Mutating an antibody Fv against an archaeal ArsR family transcriptional regulator

The target was an ArsR family transcriptional regulator from Archaea: MINSIIDILIQNKGEILDKRLEELLKKSFPYINPLILEEFFMKLESLGVIHVFRVSKNKKMIVLNKRNNVIKGRIETELP

The starting Fv, numbered sequentially along each chain, was: VH: EVQLVESGGGLVQPGGSLRLSCAASGFTIIGYAFNWVRQAPGKGLEWVSYISATGRYIYYADSVKGRFTISRDNAKNSLYLQMNSLRAEDTAVYYCARYLIDEDEGYNLIALAYWGQGTLVTVSS VL: DIVMTQSPLSLPVTPGEPASISCRSSQSLVGPVGETHLDWYLQKPGQSPQLLIYLVSNRFSGVPDRFSGSGSGTDFTLKISRVEAEDVGVYYCMQSNVVSTFGQGTRLEIK

The two are predicted to dock like this:
């Protein structure tokens, strides 16, 4: 699932709304729910893979951390 | 209700500079991503630049990379395109366009649902 | 890097008859979760572009159901079941996976 989160973020130019990410992930991982997804966000943020920004009360933007060494390499090869 | 208005176009000599503005009204630009798209007279649409909702991701077409700079100012509810080292092939109508975001379902970056009227840039000696 | 090729480039149509526009990408547009970022736009004479179809087959709000989109992978089609006079203009496909690119456009005109 972590690789799918990263792949979806790259396809969406580095950023995606949390609800949209959940919808896309459910197509391959029907067992996910907001609690499971929040656990993945906390883990990925603590590892410096993503940043989570509140856009409004009910919207979060999930953002790839382009300063992470693994992410930086993928951005340089897969994004313009 | 949702409106985008481009301005700052005009006549400029090759090697000159212009700064285009895109003023948004009827919504706040916070949380939205945008493109600049251009159309040379009698020609098709060409993507120019993209800026993400947070401003952390910015992309340019190869034809403008290093010469153009996209930016956003959330406080002024506006987007900008700084165009330097202008060439004759940069002559076009320039549009700003906002991505479709489904407010209820959280969709983003799907398609360009809202476009301005465009501003004409003419690069000529 | 992804080239979008439309055909035909000019499409004269008799009112009331169907029209079909092809769009082909140089690479597969299928993403890792199966979503395909292929959209269709119409630019009517003297106007800004307007969104018709997003994500291959979804009609944007207010678009008549005589417009439909289909396709997968590299081959996509916009169909108009019965062309009306208001449908005149230039139709563009656009891909937006990594770098956005438009097709060359298809000029639809009434015979």
């Amino acid at each position: 699932m972590i690789n799918s989160i990263i792949d979806i973020l790259i396809q969406n130019k580095g950023e995606i709304l949390d609800k949209r990410l959940e919808e896309l992930l459910k197509k391959s991982f029907p067992y996910i729910n907001p609690l499971i997804l929040e656990e993945f966000f906390m883990k990925l943020e603590s590892l410096g893979v993503i940043h989570v920004f509140r856009v409004s009360k009910n919207k979060k933007m999930i953002v790839l951390n382009k300063r992470n060494n693994v992410i930086k390499g993928r951005i340089e090869t897969e994004l313009p | 209700e949702v409106q985008l208005v481009e301005s700052g176009g005009g006549l400029v000599q090759p090697g000159g500079s212009l700064r285009l503005s895109c003023a948004a009204s009827g919504f706040t630009i916070i949380g939205y991503a945008f493109n600049w798209v251009r159309q040379a007279p009698g020609k098709g649409l060409e993507w120019v630049s993209y800026i993400s909702a947070t401003g952390r991701y910015i992309y340019y077409a190869d034809s403008v990379k290093g010469r153009f700079t996209i930016s956003r100012d959330n406080a002024k509810n506006s987007l900008y395109l700084q165009m330097n080292s202008l060439r004759a092939e940069d002559t076009a109508v320039y549009y700003c366009a906002r991505y479709l975001i489904d407010e209820d379902e959280g969709y983003n970056l799907i398609a360009l649902a809202y476009w301005g009227q465009g501003t004409l840039v003419t690069v000529s000696s | 890097d992804i080239v979008m090729t439309q055909s035909p480039l000019s499409l004269p149509v008799t009112p009331g008859e169907p029209a079909s526009i092809s769009c082909r990408s140089s690479q597969s547009l299928v993403g890792p979760v199966g979503e395909t970022h292929l959209d269709w736009y119409l630019q009517k004479p003297g106007q800004s572009p307007q969104l018709l179809i997003y994500l291959v087959s979804n009609r944007f709000s207010g678009v008549p159901d005589r417009f439909s989109g289909s396709g997968s992978g590299t081959d996509f089609t916009l169909k108009i079941s019965r062309v009306e006079a208001e449908d005149v203009g230039v139709y563009y496909c656009m891909q937006s996976n990594v770098v956005s690119t438009f097709g060359q456009g298809t000029r639809l005109e009434i015979k």

All structures and changes in binding described here were computed, and none was checked by measurement.

The first variant combined heavy-chain R56→Y with light-chain H37→F and was predicted to perform better than the starting design. In CDR-H2, R56 had rested on target F53 and hydrogen bonded through its backbone to target K66. Tyrosine kept that bond, packed against target H51, V63 and K66, and added hydrogen bonds to N65 and the K66 backbone. A ring with a polar tip seemed well suited to this partly greasy, partly polar patch. F37, in CDR-L1, lay against target Q11 as the histidine had. The contacts pointed to Y56, though neither mutation was tested alone. Both were carried forward as the working design.

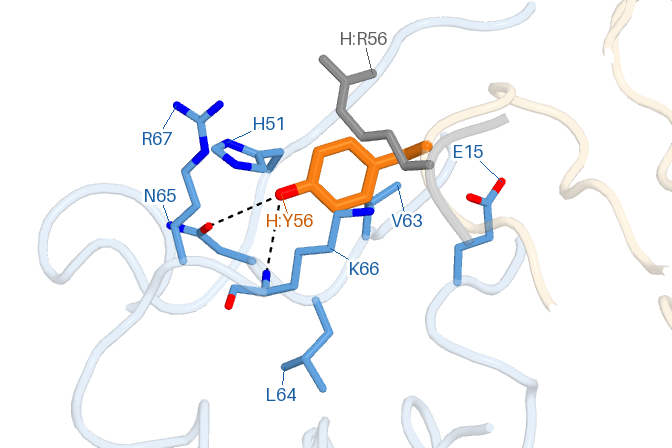
Heavy-chain R56→Y near target H51, V63, N65 and K66, with the old side chain in gray, the new one in orange and target residues in blue. Dashes in these pictures mark polar contacts in a single prediction; the text counts only contacts that most of the models share.

Once light-chain V33→T and V98→G were in the sequence, predicted affinity was essentially unchanged. In CDR-L1, V33 had packed against target I8 and L24 on the helices, and the similarly shaped but more polar threonine kept only L24. In CDR-L3, V98 had just grazed target E78, while glycine made a backbone hydrogen bond to target K13. The small loss and gain may have cancelled, and the working design stayed as it was.

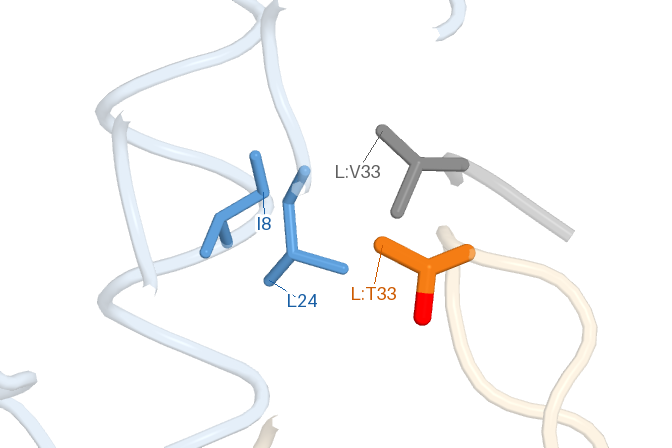
Light-chain V33→T beside target I8 and L24.

The form with heavy-chain Y57→D, E103→T and N108→Y plus light-chain S100→G was predicted to grip the target far less tightly than the working design. It could not be docked with confidence, so its contacts were unknown. Y57 had lain across target G14, V63, L64, K66 and L79 and hydrogen bonded to the L64 backbone, and a short, charged aspartate would cover that surface poorly. The mutations also removed E103's salt bridge to target K59, while N108 and S100 had made only glancing contact. None was kept.

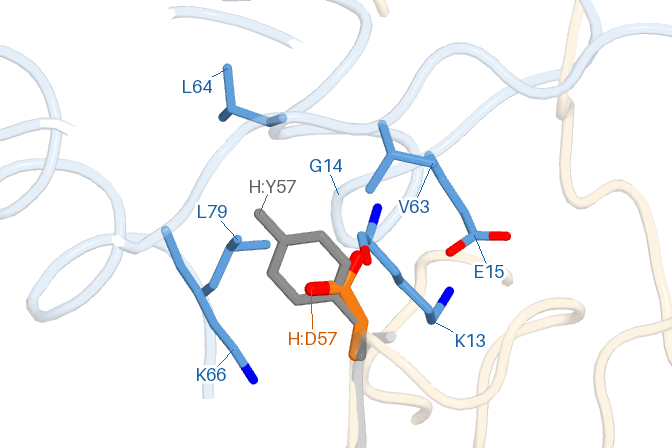
Heavy-chain Y57→D, laid onto the earlier design's pose, near target G14, V63, L64, K66 and L79.

With heavy-chain Y59→E and E103→K, computed binding came out weaker than for the working design. Y59 had hydrogen bonded to the backbone of target K13 and packed against K13, L79 and P80, whereas glutamate only brushed P80. In CDR-H3, the charge reversal at 103 ended the salt bridge to target K59 and left no lasting contact. Either loss could have mattered, and both mutations were dropped.

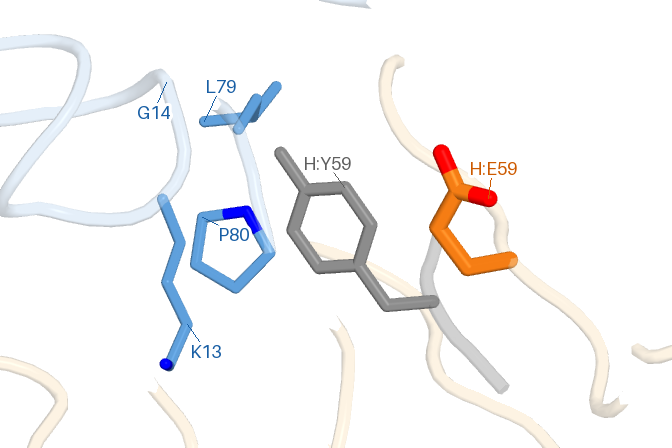
Heavy-chain Y59→E near target K13, L79 and P80.

Judged against the working design, the variant with heavy-chain Y50→D, Y57→G, Y99→F and Y107→F had a much looser predicted hold. No reliable complex emerged. Y50 had packed on target K13, Y107 had packed on target R20, and Y99 had only skimmed K13. The phenylalanines preserved their rings, so stripping the rings from 50 and 57 seemed the likelier cause. The variant was discarded.

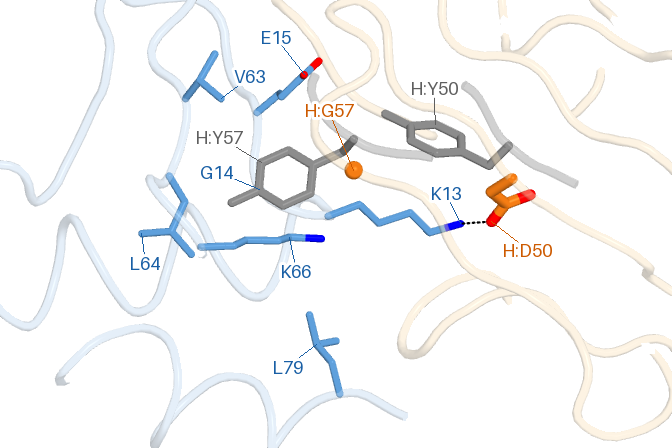
Heavy-chain Y57→G and Y50→D near target K13, G14, V63, L64 and K66.

Next came heavy-chain S52→M, T54→V and Y107→V with light-chain E35→S. Relative to the working design, predicted affinity was sharply lowered, and the binding pose was uncertain. S52 and T54 had both hydrogen bonded to E15 on a target strand, and neither methionine nor valine has a hydroxyl to offer a carboxylate. The mutations also took away the ring against target R20 and the charge with which E35 had paired with target R20 and K27. With so much removed at once, no single cause stood out, and nothing was retained.

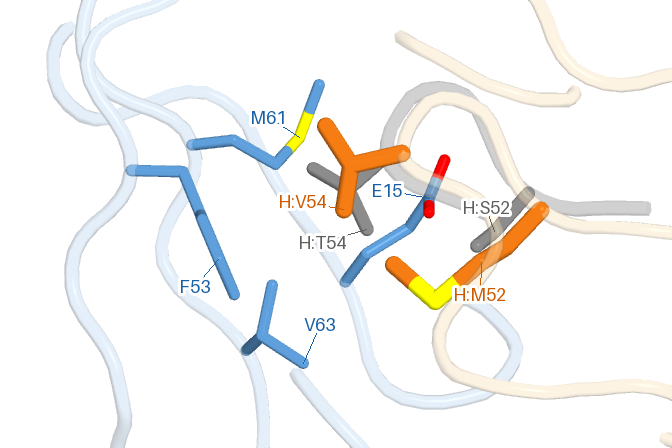
Heavy-chain T54→V and S52→M near target E15, F53 and M61.

Against the target, the variant with heavy-chain I30→S and S52→R plus light-chain P32→K and N97→E was predicted to perform worse than the working design. R52 hydrogen bonded to the backbone of target N12, K13 and E15, but neighboring A53 and T54 lost their backbone bonds to E15. The long side chain may have disturbed a fit that serine allowed. K32 kept proline's contact with target Q11 but not D7, E97 lost asparagine's hydrogen bond to Q11, and S30 gave up a faint touch on target V55. The working design stood.

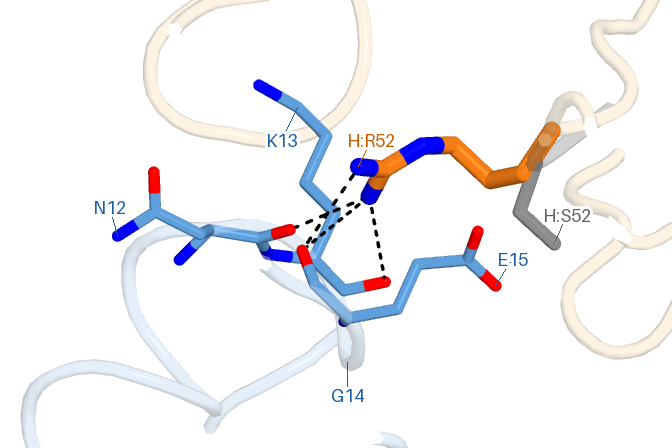
Heavy-chain S52→R beside target N12, K13, G14 and E15.

Once heavy-chain Y56→R and light-chain V30→D were introduced, predicted affinity was lower. The restored arginine packed on target F53 and V63 and kept its backbone bond to K66, but lacked tyrosine's packing on H51 and K66 and its extra hydrogen bonds. V30 had hardly reached target Q11, and aspartate made no stable contact. Since light-chain F37 was still present, this supported Y56 as the source of the earlier gain, although D30 could have carried its own cost. Y56 and V30 stayed.

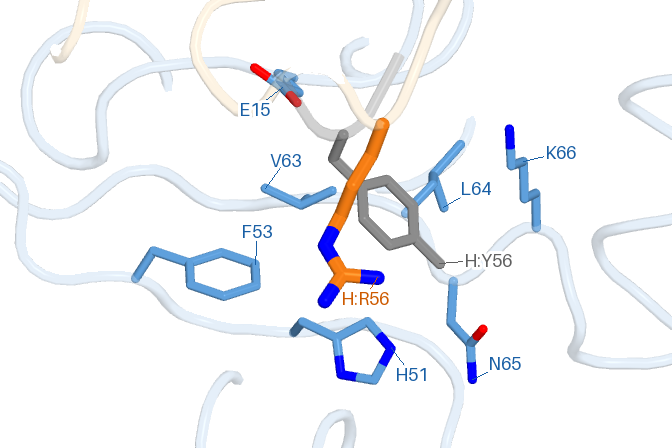
Heavy-chain Y56→R near target H51, F53, V63, N65 and K66.

The form carrying heavy-chain I30→V, Y50→R, A53→M and Y57→R was expected to grip far less tightly than the working design, and it had no trustworthy pose. Arginines replaced rings that had packed against target K13 and K66, plausibly bringing like charges together. Methionine added bulk where A53 had bonded through its backbone to target E15, while I30 had been marginal. These were also left behind.

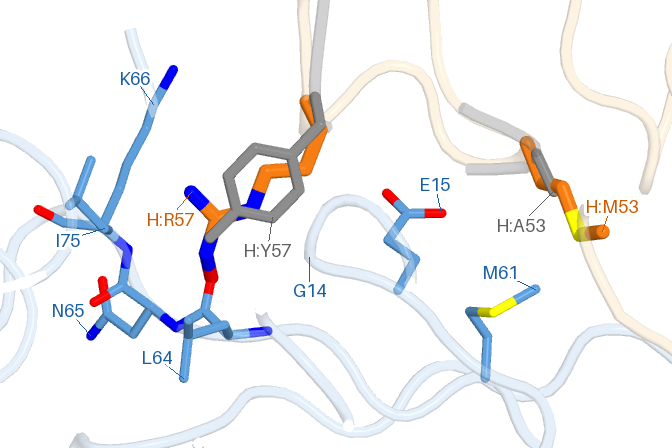
Heavy-chain Y57→R and A53→M near target E15, M61, L64 and K66.

With heavy-chain I30→T, Y56→H and G106→R plus light-chain V98→S, modelled binding came out weaker than for the working design. Histidine at 56 touched target F53 and kept the backbone bond to K66 but lost tyrosine's other contacts, suggesting that a smaller ring was not enough. R106 lost glycine's backbone hydrogen bond to target R20. T30 made no lasting contact, and S98 gained a backbone bond to target K13. The set was not adopted.

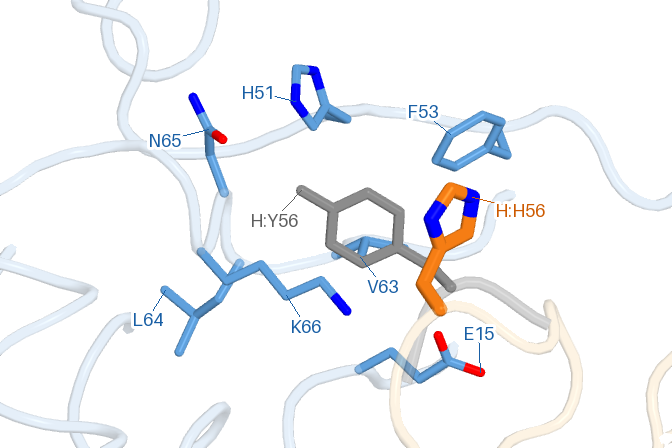
Heavy-chain Y56→H near target H51, F53, V63, N65 and K66.

Judged against the working design, the predicted hold of the variant with heavy-chain Y59→M and light-chain F37→G was looser. Methionine still packed on target K13, but lost the hydrogen bond to its backbone and the contacts with L79 and P80. Glycine left target Q11 without the ring that had rested on it, and the salt bridge from light-chain E35 to target K27 also disappeared. Both aromatics were kept.

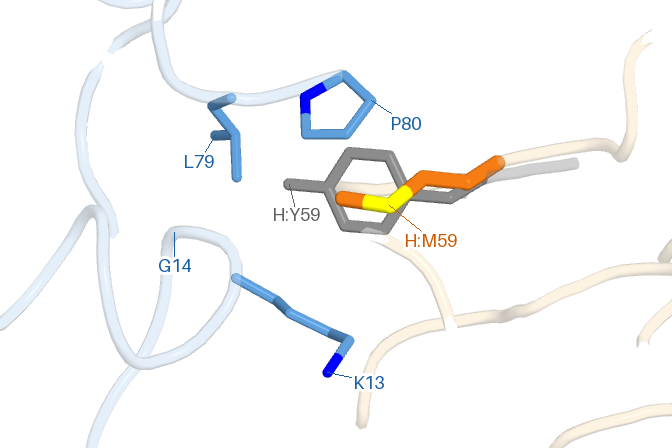
Heavy-chain Y59→M near target K13, L79 and P80.

Another variant paired heavy-chain Y59→P with light-chain N97→Q. Its predicted affinity was greatly lowered relative to the working design. Proline held none of tyrosine's contacts with target K13, L79 and P80, and may also have strained the binder's backbone. Glutamine, although just one methylene longer than asparagine, lost the hydrogen bond to target Q11. The salt bridge to target K27 went again, and neither mutation was kept.

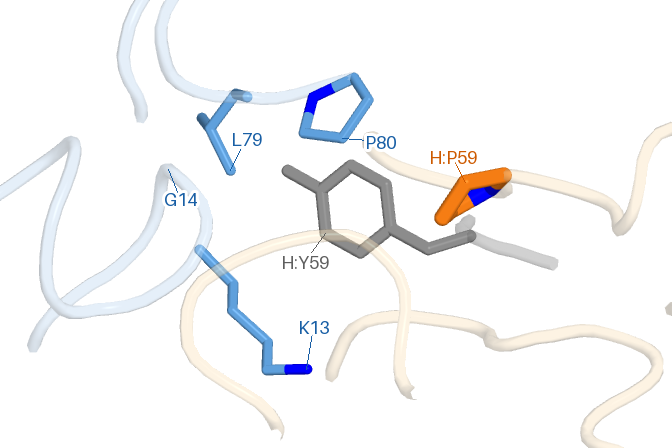
Heavy-chain Y59→P near target K13, G14, L79 and P80.

Against the target, the variant with heavy-chain S52→N and Y57→W was predicted to perform far worse than the working design. Its placement was too uncertain to read contacts from. Both changes look conservative, but each adds bulk at a close contact, S52 against target E15 and Y57 against target G14, V63 and L64. Tryptophan also lacks tyrosine's hydroxyl. Crowding at either site was plausible, and the working design was unchanged.

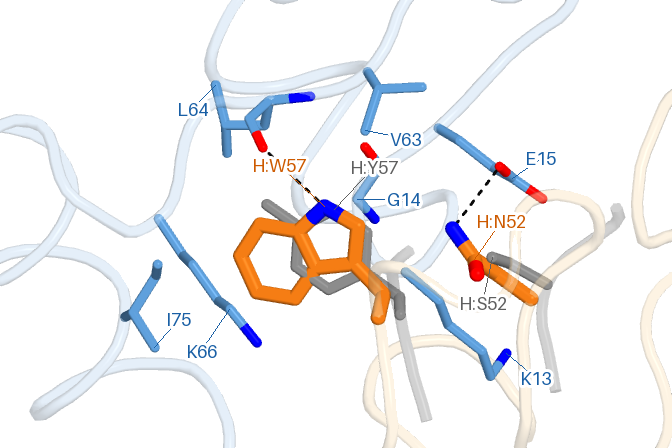
Heavy-chain Y57→W and S52→N near target G14, E15, V63 and L64.

Once heavy-chain Y50→A, Y57→K and N108→D and light-chain E35→Y were in place, predicted affinity was much lower, again without a dependable pose. N108 had been only lightly engaged, but the other mutations removed the ring on target K13, the ring beside target V63 and L64, and the charge facing target R20 and K27. All were dropped. Every replacement of Y57 had now fared very poorly, though always alongside other mutations.

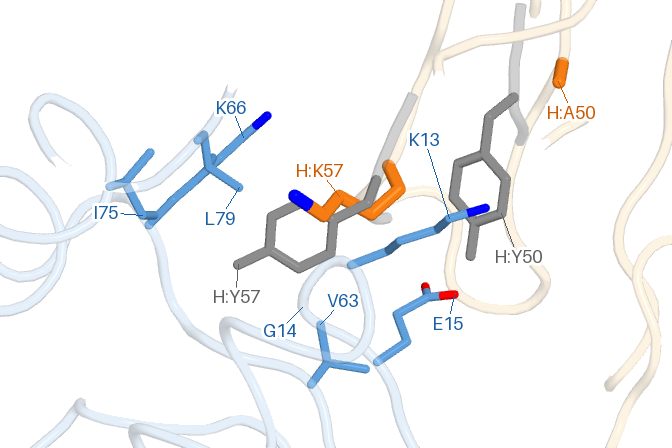
Heavy-chain Y57→K and Y50→A near target K13, G14, V63 and K66.

The form with heavy-chain L109→G and light-chain P32→V, V33→T and V98→G was predicted to grip the target far more tightly than the working design. V32 kept proline's packing on target D7 and Q11, added I8, and made a backbone hydrogen bond to Q11, perhaps because valine has the backbone NH that proline lacks. T33 packed on both target I8 and L24. G98 bonded to target K13 through its backbone, while light-chain S96 lost such a bond. L109 had only skimmed target N12, K13 and E15, and glycine made no steady contact, though it may have freed space in CDR-H3. Because T33 and G98 together had earlier been neutral, the gain probably depended on V32, G109 or both. All four entered the working design.

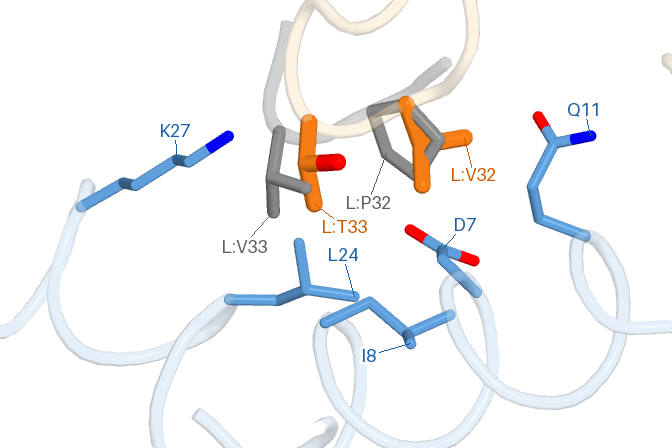
Light-chain P32→V and V33→T against target D7, I8, Q11 and L24.

With heavy-chain E103→D and D104→G plus light-chain N97→S and V99→Y, computed binding came out weaker than for this new working design. Aspartate at 103 kept the charge but lost the salt bridge to target K59, presumably for lack of reach. G104 lost a backbone hydrogen bond to target K19. S97 bonded to target Q11 through its backbone in place of asparagine's bond, and Y99 simply packed on target P80 as valine had. These mutations were set aside.

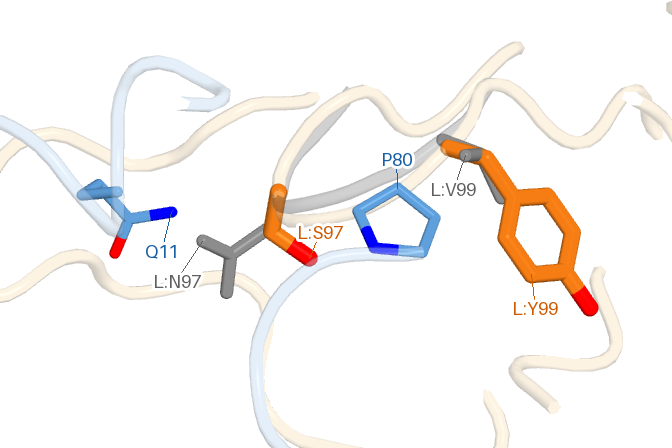
Light-chain V99→Y and N97→S near target Q11 and P80.

The best design overall carried heavy-chain R56→Y and L109→G with light-chain P32→V, V33→T, H37→F and V98→G. It had a confidently modelled interface and was predicted to bind far better than the start: VH: EVQLVESGGGLVQPGGSLRLSCAASGFTIIGYAFNWVRQAPGKGLEWVSYISATGYYIYYADSVKGRFTISRDNAKNSLYLQMNSLRAEDTAVYYCARYLIDEDEGYNGIALAYWGQGTLVTVSS VL: DIVMTQSPLSLPVTPGEPASISCRSSQSLVGVTGETFLDWYLQKPGQSPQLLIYLVSNRFSGVPDRFSGSGSGTDFTLKISRVEAEDVGVYYCMQSNGVSTFGQGTRLEIK

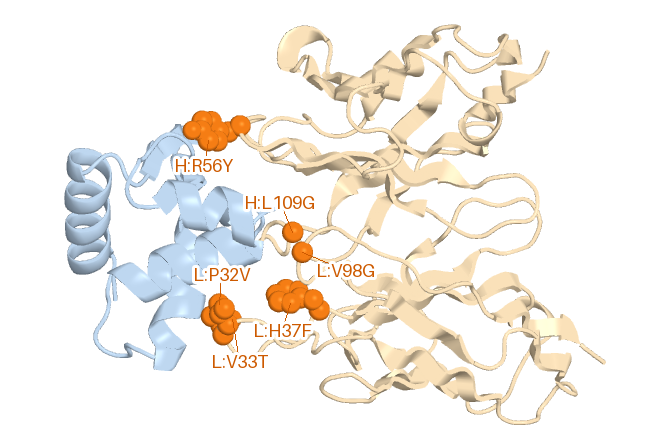
The whole final complex, with the target in pale blue, the binder in pale orange and side chains that differ from the start as orange spheres.

Bearing in mind that mutations always came in groups, the predictions favored heavy-chain tyrosines along the target's strands and loops: Y56 at H51, V63 and N65, Y57 across G14, V63, L64 and K66, Y59 at K13 and P80, and Y50 at K13. Target E15 appeared to prefer small hydroxyl side chains at heavy-chain 52 and 54, and target K59 a full-length glutamate at heavy-chain 103.

On the target's helices, the predictions favored compact branched residues at light-chain 32 and 33 against I8, with a non-proline backbone at 32. Target Q11 was served by a ring at light-chain 37 and asparagine at 97, and target R20 by light-chain E35 and heavy-chain Y107. Glycine was accepted at heavy-chain 109 and light-chain 98, where the previous side chains had barely made contact. The predictions argued against replacing the CDR-H2 tyrosines, even with other aromatics, adding bulk beside target E15, or shortening or removing the acidic side chains that faced the target's basic residues.